Mutating a minibinder against a Nocardiopsis plasmid stabilization protein

The target is a plasmid stabilization protein from Nocardiopsis: MKRSITLDPRVREQLRALTPLVRVRAGDALLELAAADDPDELAIGHPEYPDDPYIRQLRGLGFVMTVLFYDHRVVALTVHTDG

The starting binder is: MTERERRRLEEFAELLSRGDPEAALEWLRENFDFDASSAKKFVEKAKIEYLRRNARGMSEEELDRMLKFFDRLWKAVGGSFEAFERFLEEEEEQ

Predicted structure:
């Protein structure tokens, strides 16, 4: 685990709104992203900020998470169902 | 989002980035004509705009402080107008 993870207070509530299975998937994806050497395999650029290299979407089955991805930290800003 | 909405988000985020939170809150007060749902959406987007510009260089303490500030603001704009005015008064005293 190379990076710290910070969760926005709203993300804790948003995670509770997901089904248990989807919530586990989102948590696992975030942990995997925080440990990744190359985030491009896991998280895409955010469509609303295409020129910003740090804001990204982390997607999985049942969720979309907006994160800020840096060398030293990952900040989870939102998580929602994708559906 | 519209160009007007993006411009408003950028103006708010810029005032916060200058370290002038009183000016940013006064801007919001003067431009606050949202219903509660619209105001919450604005604050969520403004948080993203501010943090994407500034969080890279923030200490853990500073990041925590700003995340809590936006959470308090988000809750305040979703309450009564009286609660929002009280929030503004409390922030000015600090």

Every structure and outcome here is computed, and none has been tested experimentally.

1. Binder residues Leu15 (helix 1) and Arg29 (helix 2) make no steady target contact. What would you expect Leu15→Tyr + Arg29→Lys to do to binding? Probably nothing. The replacements also stay clear of the target, and the starting design remains the parent sequence.

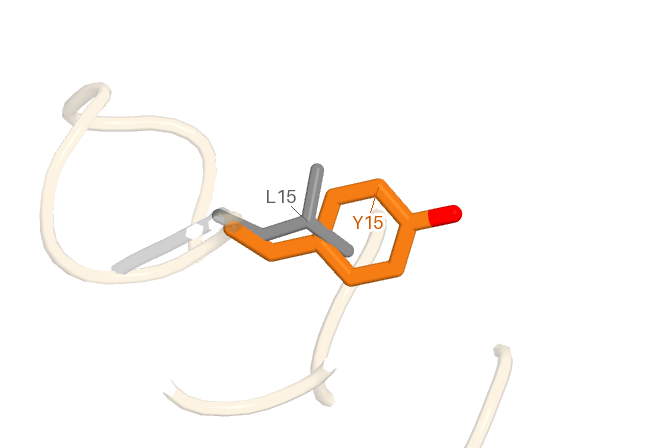
Leu15→Tyr, with no target residue near enough to draw; close-ups show old side chains gray, new ones orange and target residues blue. Each close-up shows one of several predicted models, with close polar atoms joined by dashes; a bond that most other predictions lack is treated as absent in the text.

2. The binder's loop residue Ser59 grazes target Arg73, while Leu63 (helix 4) packs against target Thr6 and Arg73. Is binding diminished by Ser59→Thr + Leu63→Ala? Yes, sharply, in the prediction. Thr59 loses touch and Ala63 only brushes target Tyr70 and Arg73, so alanine is probably too small to fill leucine's place.

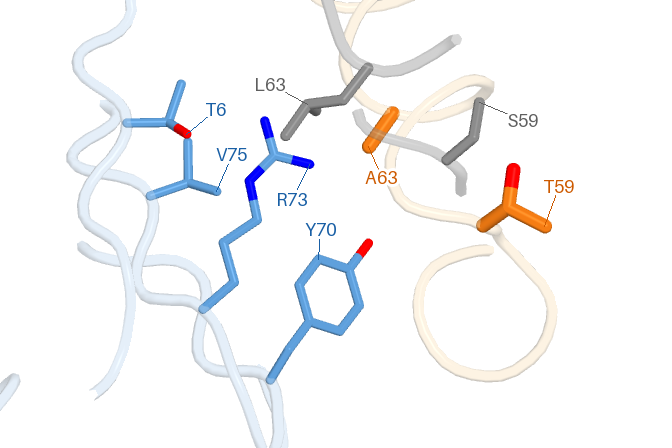
Leu63→Ala + Ser59→Thr, with target Thr6, Tyr70, Arg73 and Val75.

3. Binder Arg52 (helix 3) rests on target Tyr49 and salt-bridges target Asp52. Can I order Arg52→Leu + Leu63→Phe without worrying about losing binding? No, predicted binding drops. Leu52 lies against target Tyr49, Asp52 and Ile55, and Phe63 adds target Val75. The extra packing may not repay the lost salt bridge and a lost backbone hydrogen bond from binder Ala55 to target Arg73.

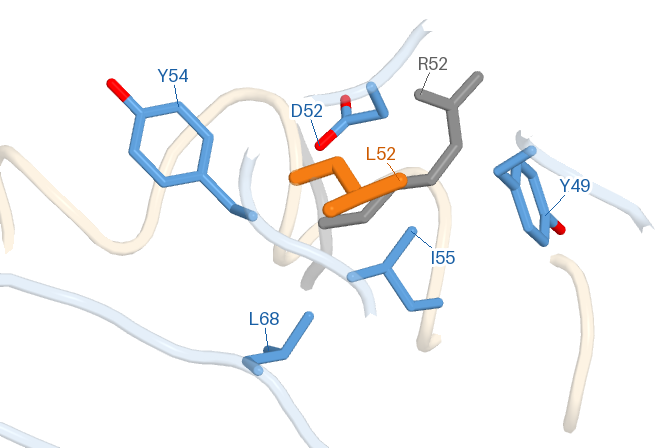
Arg52→Leu, with target Tyr49, Asp52 and Ile55.

4. Binder Arg56 (helix 3) hydrogen-bonds to target Tyr54 and leans on it and Tyr70; binder Trp74 (helix 4) lies against target Arg10. Is binding preserved with Arg52→Leu + Arg56→Ala + Leu63→Thr + Trp74→Asn? No, it is predicted to fall steeply. Ala56 keeps only target Tyr70, Asn74 loses contact, and Thr63 trades packing for a hydrogen bond to target Arg73. Shrinking so many side chains probably strips away too much contact surface.

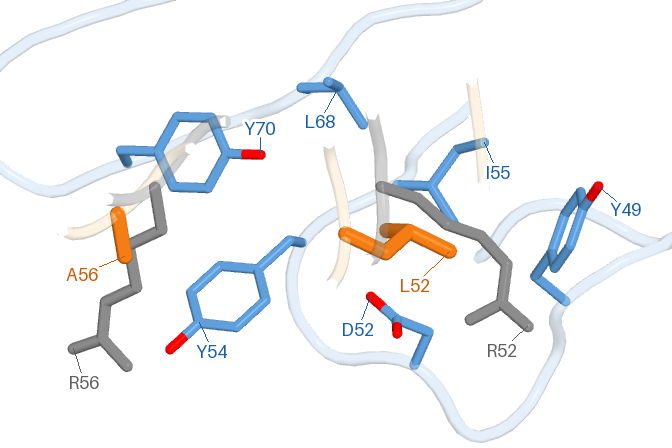
Arg52→Leu + Arg56→Ala, with target Tyr49, Asp52, Tyr54 and Tyr70.

5. Binder Glu60 (helix 4) only skims target Arg73, whereas Arg52 pairs with target Asp52. How does Arg52→Gln + Glu60→Asn affect target engagement? Probably very little, and the parent sequence stays. Gln52 hydrogen-bonds to target Asp52 and Asn60 to target Arg73, while binder Lys75 finds target Glu13. These polar contacts may offset the lost charge pair.

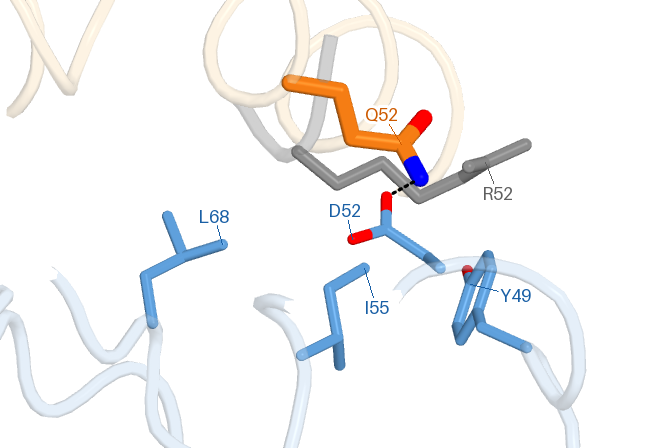
Arg52→Gln, with target Tyr49, Asp52 and Ile55.

6. In binder helix 3, Ile48 and Arg52 press on target Tyr49 and Glu49 grazes it; Leu67 (helix 4) meets target Asp8. What should Ile48→Ala + Glu49→Val + Arg52→Tyr + Leu67→Ala do to binding? Probably weaken it greatly. No reliable pose emerges, so the new contacts are unknown and no single mutation can be blamed.

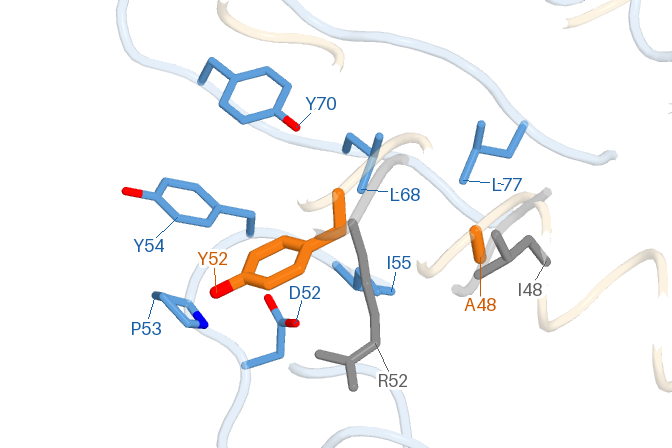
Arg52→Tyr + Ile48→Ala, with target Asp52, Tyr54 and Ile55.

7. Binder Arg56 engages target Tyr54 and Tyr70, and Glu60 sits at the edge of target Arg73. Is binding diminished by Arg56→Phe + Glu60→Tyr? Yes, according to the prediction. Phe56 settles against target Tyr70 and His72, while Tyr60 makes only glancing contact. Phenylalanine's ring cannot replace arginine's hydrogen bond to target Tyr54, which may explain the loss.

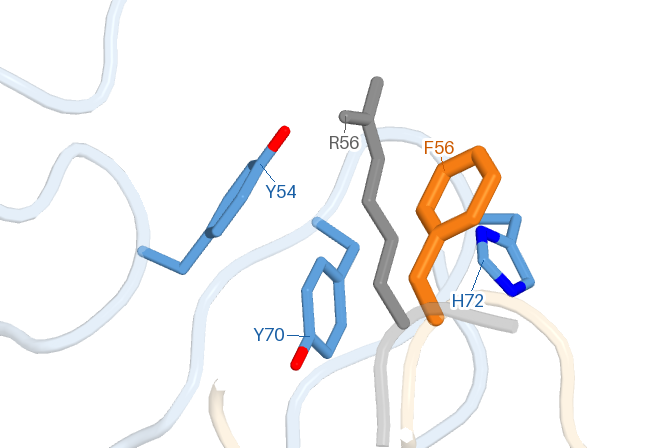
Arg56→Phe, with target Tyr54, Tyr70 and His72.

8. Binder Lys47 (helix 3) salt-bridges target Asp8, and Leu63 covers target Thr6 and Arg73. Can I safely order Lys47→Met + Leu63→Phe? No, binding likely drops a long way. Uncharged Met47 leaves target Asp8 for Leu77, and Phe63 leaves target Thr6 for Leu68 and Val75. Binder Ala55 and Met58 lose their backbone hydrogen bonds to target Arg73, suggesting that the binder sits differently.

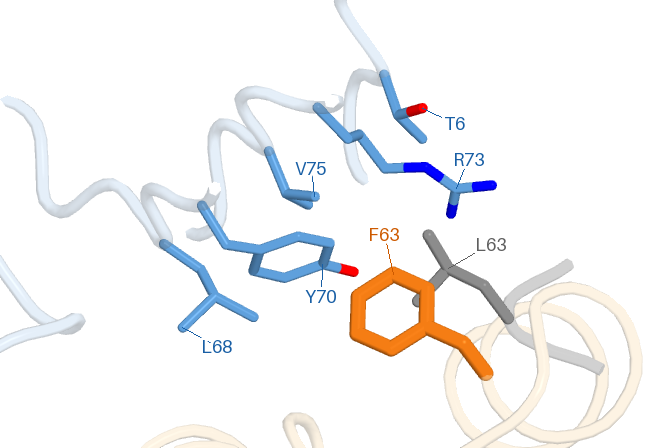
Leu63→Phe, with target Thr6, Leu68, Arg73 and Val75.

9. Binder Lys47 pairs with target Asp8, and its neighbor Ile48 touches target Tyr49. Is binding preserved with Lys47→Phe + Ile48→Thr? No, the prediction is much weaker. Thr48 still reaches target Tyr49, but Phe47 merely brushes target Asp8 and Arg10. Losing the lysine's charge is a plausible cause, though the smaller threonine may contribute.

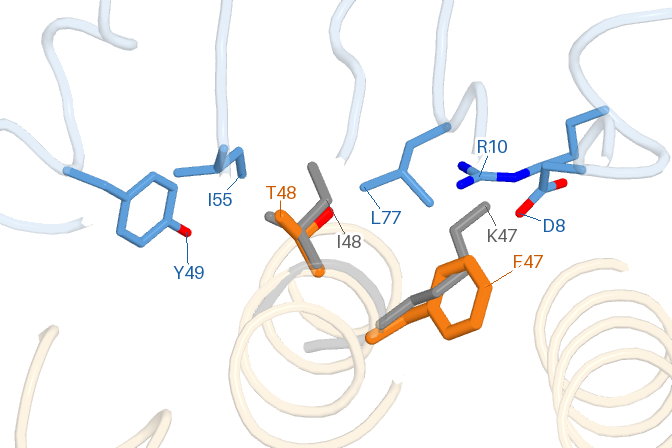
Lys47→Phe + Ile48→Thr, with target Asp8, Arg10 and Tyr49.

10. The binder's loop residue Asp33 has no steady target contact, and Glu60 grazes target Arg73. How does Asp33→Gly + Glu60→Asp affect engagement? It probably strengthens it, and this variant becomes the parent sequence. Asp60 salt-bridges target Arg73, and binder Lys45 and Glu49 gain contacts with target Tyr49. The shorter acid may place its charge better, although Gly33, still out of contact, could also help.

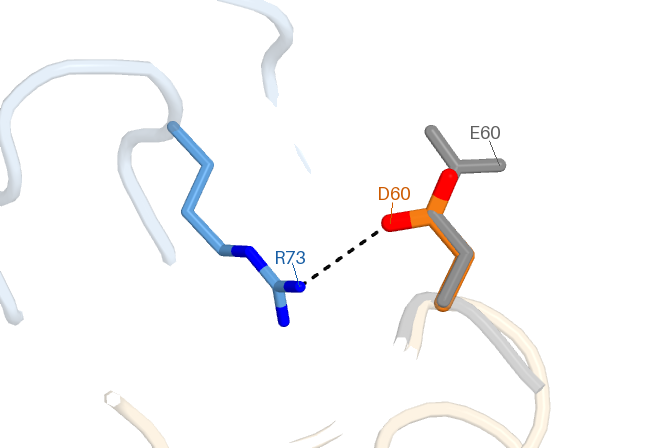
Glu60→Asp, with target Arg73.

11. Binder Lys47 and Arg52 pair with target Asp8 and Asp52, while Ser59 skims target Arg73 and Leu63 rests on it. What would you expect from Lys47→Arg + Arg52→Met + Ser59→Asp + Leu63→Lys? Probably far weaker binding. The pose is too uncertain to read, though putting lysine beside target Arg73 could cause charge repulsion.

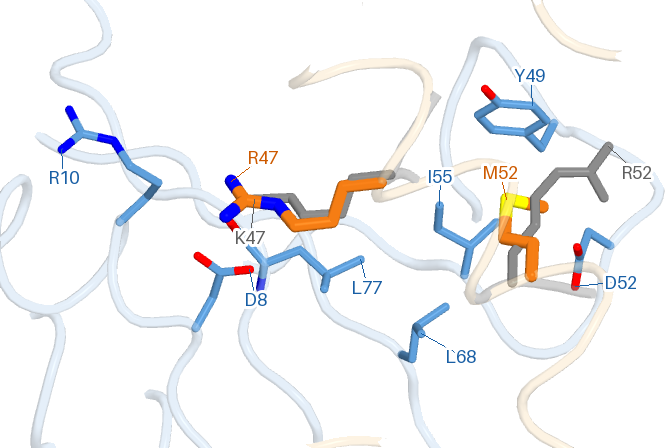
Arg52→Met + Lys47→Arg laid onto the parent sequence's pose, with target Asp8, Tyr49 and Asp52.

12. Binder Glu49 and Arg56 hydrogen-bond to target Tyr49 and Tyr54, respectively; Asp71 and Trp74 (helix 4) lie on target Pro9 and Arg10. Is binding diminished by Glu49→Val + Arg56→Asp + Asp71→Lys + Trp74→Glu? Yes, heavily, in the prediction. Both hydrogen bonds vanish and Glu74 hardly reaches target Arg10. Together these losses seem to outweigh a new salt bridge from Lys71 to target Glu13.

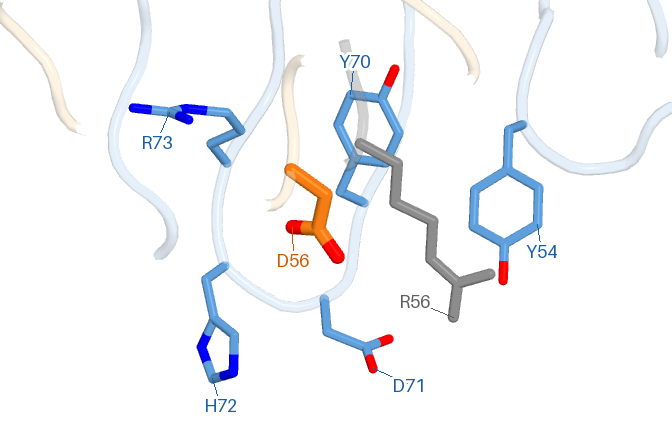
Arg56→Asp, with target Tyr54, Tyr70 and His72.

13. Binder Ala55 (helix 3) nestles against target Tyr70, and Leu63 against target Thr6 and Arg73. Can I order Ala55→Leu + Leu63→Tyr without risking binding? No, a large drop is expected. Leu55 adds target Leu68, but Tyr63 retains neither of its old partners and touches target Val75 instead. Binder Arg56 also comes off target Tyr70, so the added bulk may crowd this patch.

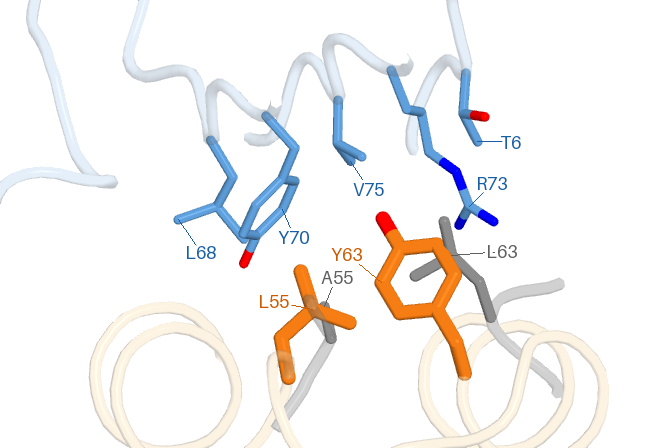
Leu63→Tyr + Ala55→Leu, with target Thr6, Leu68, Tyr70, Arg73 and Val75.

14. Binder Glu49 hydrogen-bonds to target Tyr49, and Asp60 salt-bridges target Arg73. Is binding preserved with Glu49→Lys + Asp60→Phe? No, predicted binding is reduced. Lys49 loses contact and Phe60 only grazes target Thr6 and Arg73. Both polar links are gone, and either could account for the decline.

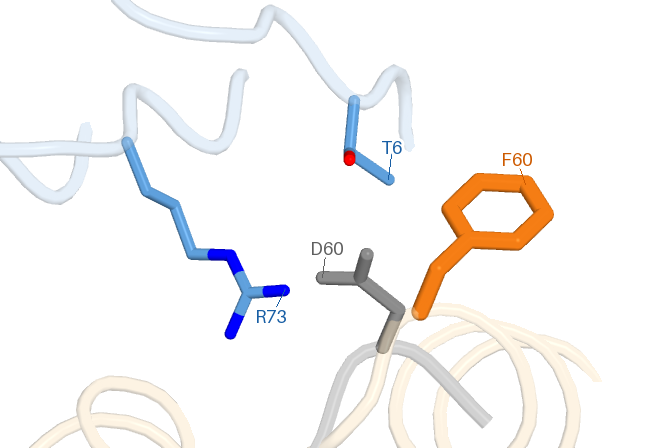
Asp60→Phe, with target Thr6 and Arg73.

15. Binder Leu51 (helix 3) lightly touches target Leu68, Tyr70 and Leu77; Leu9 and Glu11 (helix 1) and Glu93 (helix 5) make no steady contact. How does Leu9→Val + Glu11→Gln + Leu51→Met + Glu93→Arg affect engagement? It probably strengthens it, giving a new parent sequence. Met51 packs against target Leu77, binder Glu44 and Ile48 reach target Thr78, and binder Arg6 replaces Lys45 as the partner of target Glu48. Flexible methionine may fit this hydrophobic patch better, but this round cannot separate it from the other mutations.

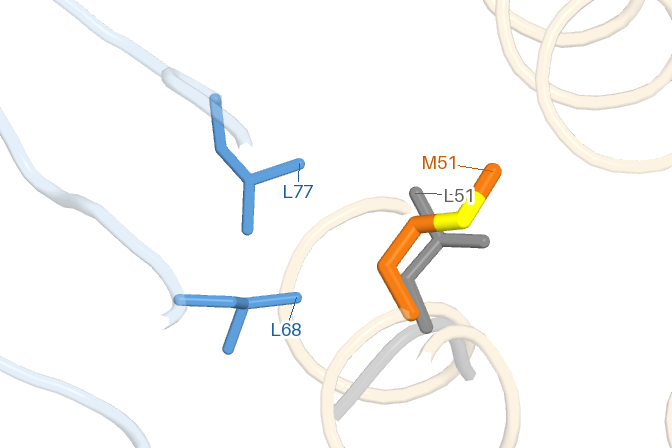
Leu51→Met, with target Leu68 and Leu77.

16. Binder Lys47 now bonds to both target Asp8 and the backbone of target Leu77; Val77 (binder helix 4) has no steady contact. What should Lys47→Arg + Val77→Ile do to binding? Probably weaken it. Arg47 keeps lysine's contacts and Ile77 makes none, yet the links to target Glu48 and Thr78 disappear. Arginine's larger head may nudge the binder aside.

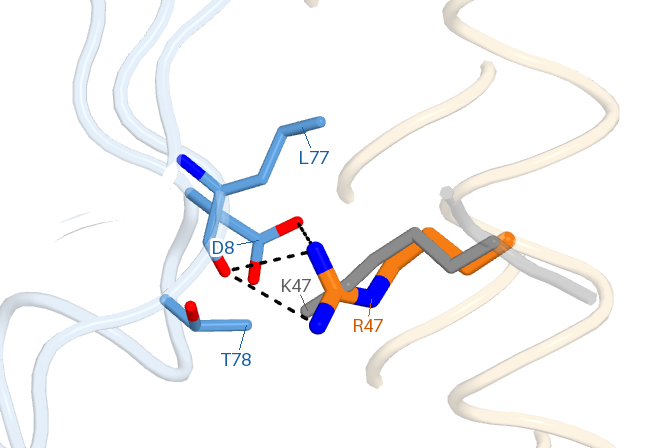
Lys47→Arg, with target Asp8, Leu77 and Thr78.

17. Binder Leu15 remains clear of the target, while Lys47 holds target Asp8 and Leu77. Is binding diminished by Leu15→Tyr + Lys47→Arg? Yes, a decline is predicted. Arg47 keeps its partners, but the same links to target Glu48 and Thr78 go. Since Tyr15 touches nothing and looked harmless in round 1, arginine is the likelier cause.

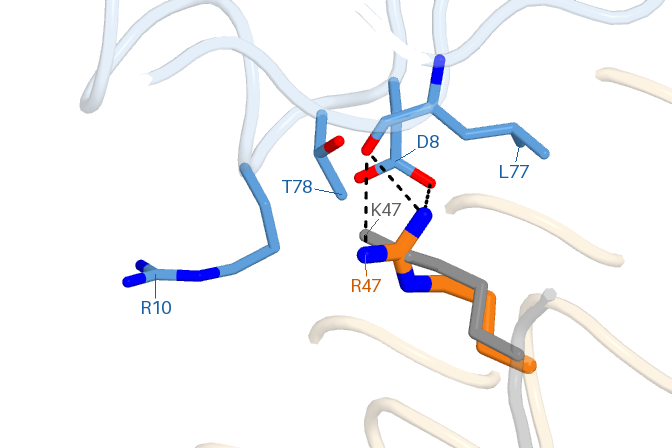
Lys47→Arg, with target Asp8, Arg10, Leu77 and Thr78.

18. Binder Thr2, in a loop, has no steady contact; Lys47, Met51 and Trp74 meet target Asp8, Leu77 and Arg10, respectively. Can I safely order Thr2→Ser + Lys47→Met + Met51→Leu + Trp74→Glu? No, binding likely drops. Met47 still packs but loses both polar bonds, and Leu51 returns to glancing contact. A new salt bridge from Glu74 to target Arg10 apparently cannot compensate.

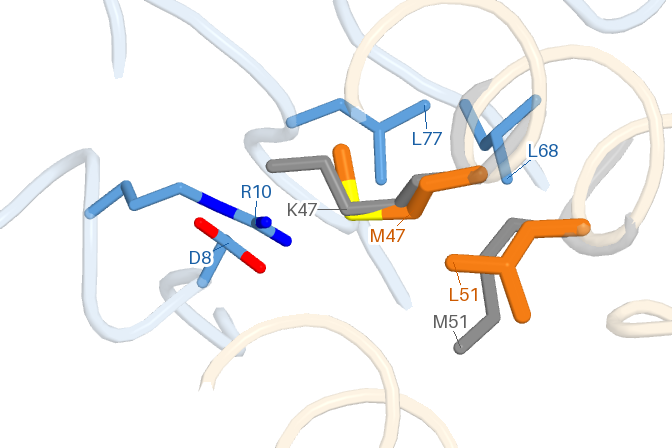
Lys47→Met + Met51→Leu, with target Asp8, Arg10, Leu68 and Leu77.

19. Binder Glu3 (helix 1) and Glu30 (helix 2) have no steady target contact. Is binding preserved with Glu3→Pro + Glu30→Lys? Yes, it is predicted to be essentially unchanged, and the parent sequence stays. Neither replacement reaches the target, which probably explains the tolerance.

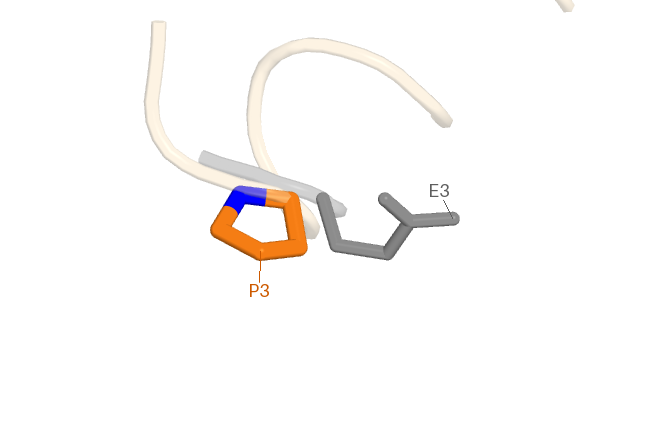
Glu3→Pro, with no target residue near enough to draw.

The best design comes from round 15 and carries Leu9→Val + Glu11→Gln + Asp33→Gly + Leu51→Met + Glu60→Asp + Glu93→Arg. It has a confidently modelled interface and is predicted to bind far better than the start: MTERERRRVEQFAELLSRGDPEAALEWLRENFGFDASSAKKFVEKAKIEYMRRNARGMSDEELDRMLKFFDRLWKAVGGSFEAFERFLEEEERQ

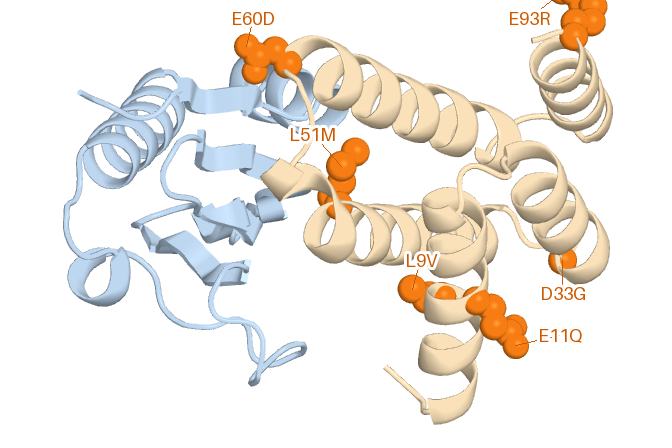
The final complex, target pale blue and binder pale orange, with side chains that differ from the start as orange spheres.

The predictions favor an interface carried by binder helices 3 and 4, with matched charges: Lys47 for target Asp8, Asp60 for target Arg73, and Arg52 for target Asp52, though glutamine there is tolerated alongside Asn60. Binder Arg56 supplies a long hydrogen-bond donor for target Tyr54. For packing, they favor Ile48 on target Tyr49, flexible Met51 on target Leu77, a small Ala55, and medium-sized Leu63 against target Thr6, Arg73 and Val75. Binder Leu67, Asp71 and Trp74 cover the target from Asp8 to Arg10.

Because mutations always come in groups, each preference is an inference. Still, every variant replacing binder Lys47, Arg56, Leu63 or Trp74 is predicted to bind worse, even with arginine at 47. The predictions argue against those replacements, against aromatic rings at binder position 60, and against trading established polar bonds for extra hydrophobic bulk.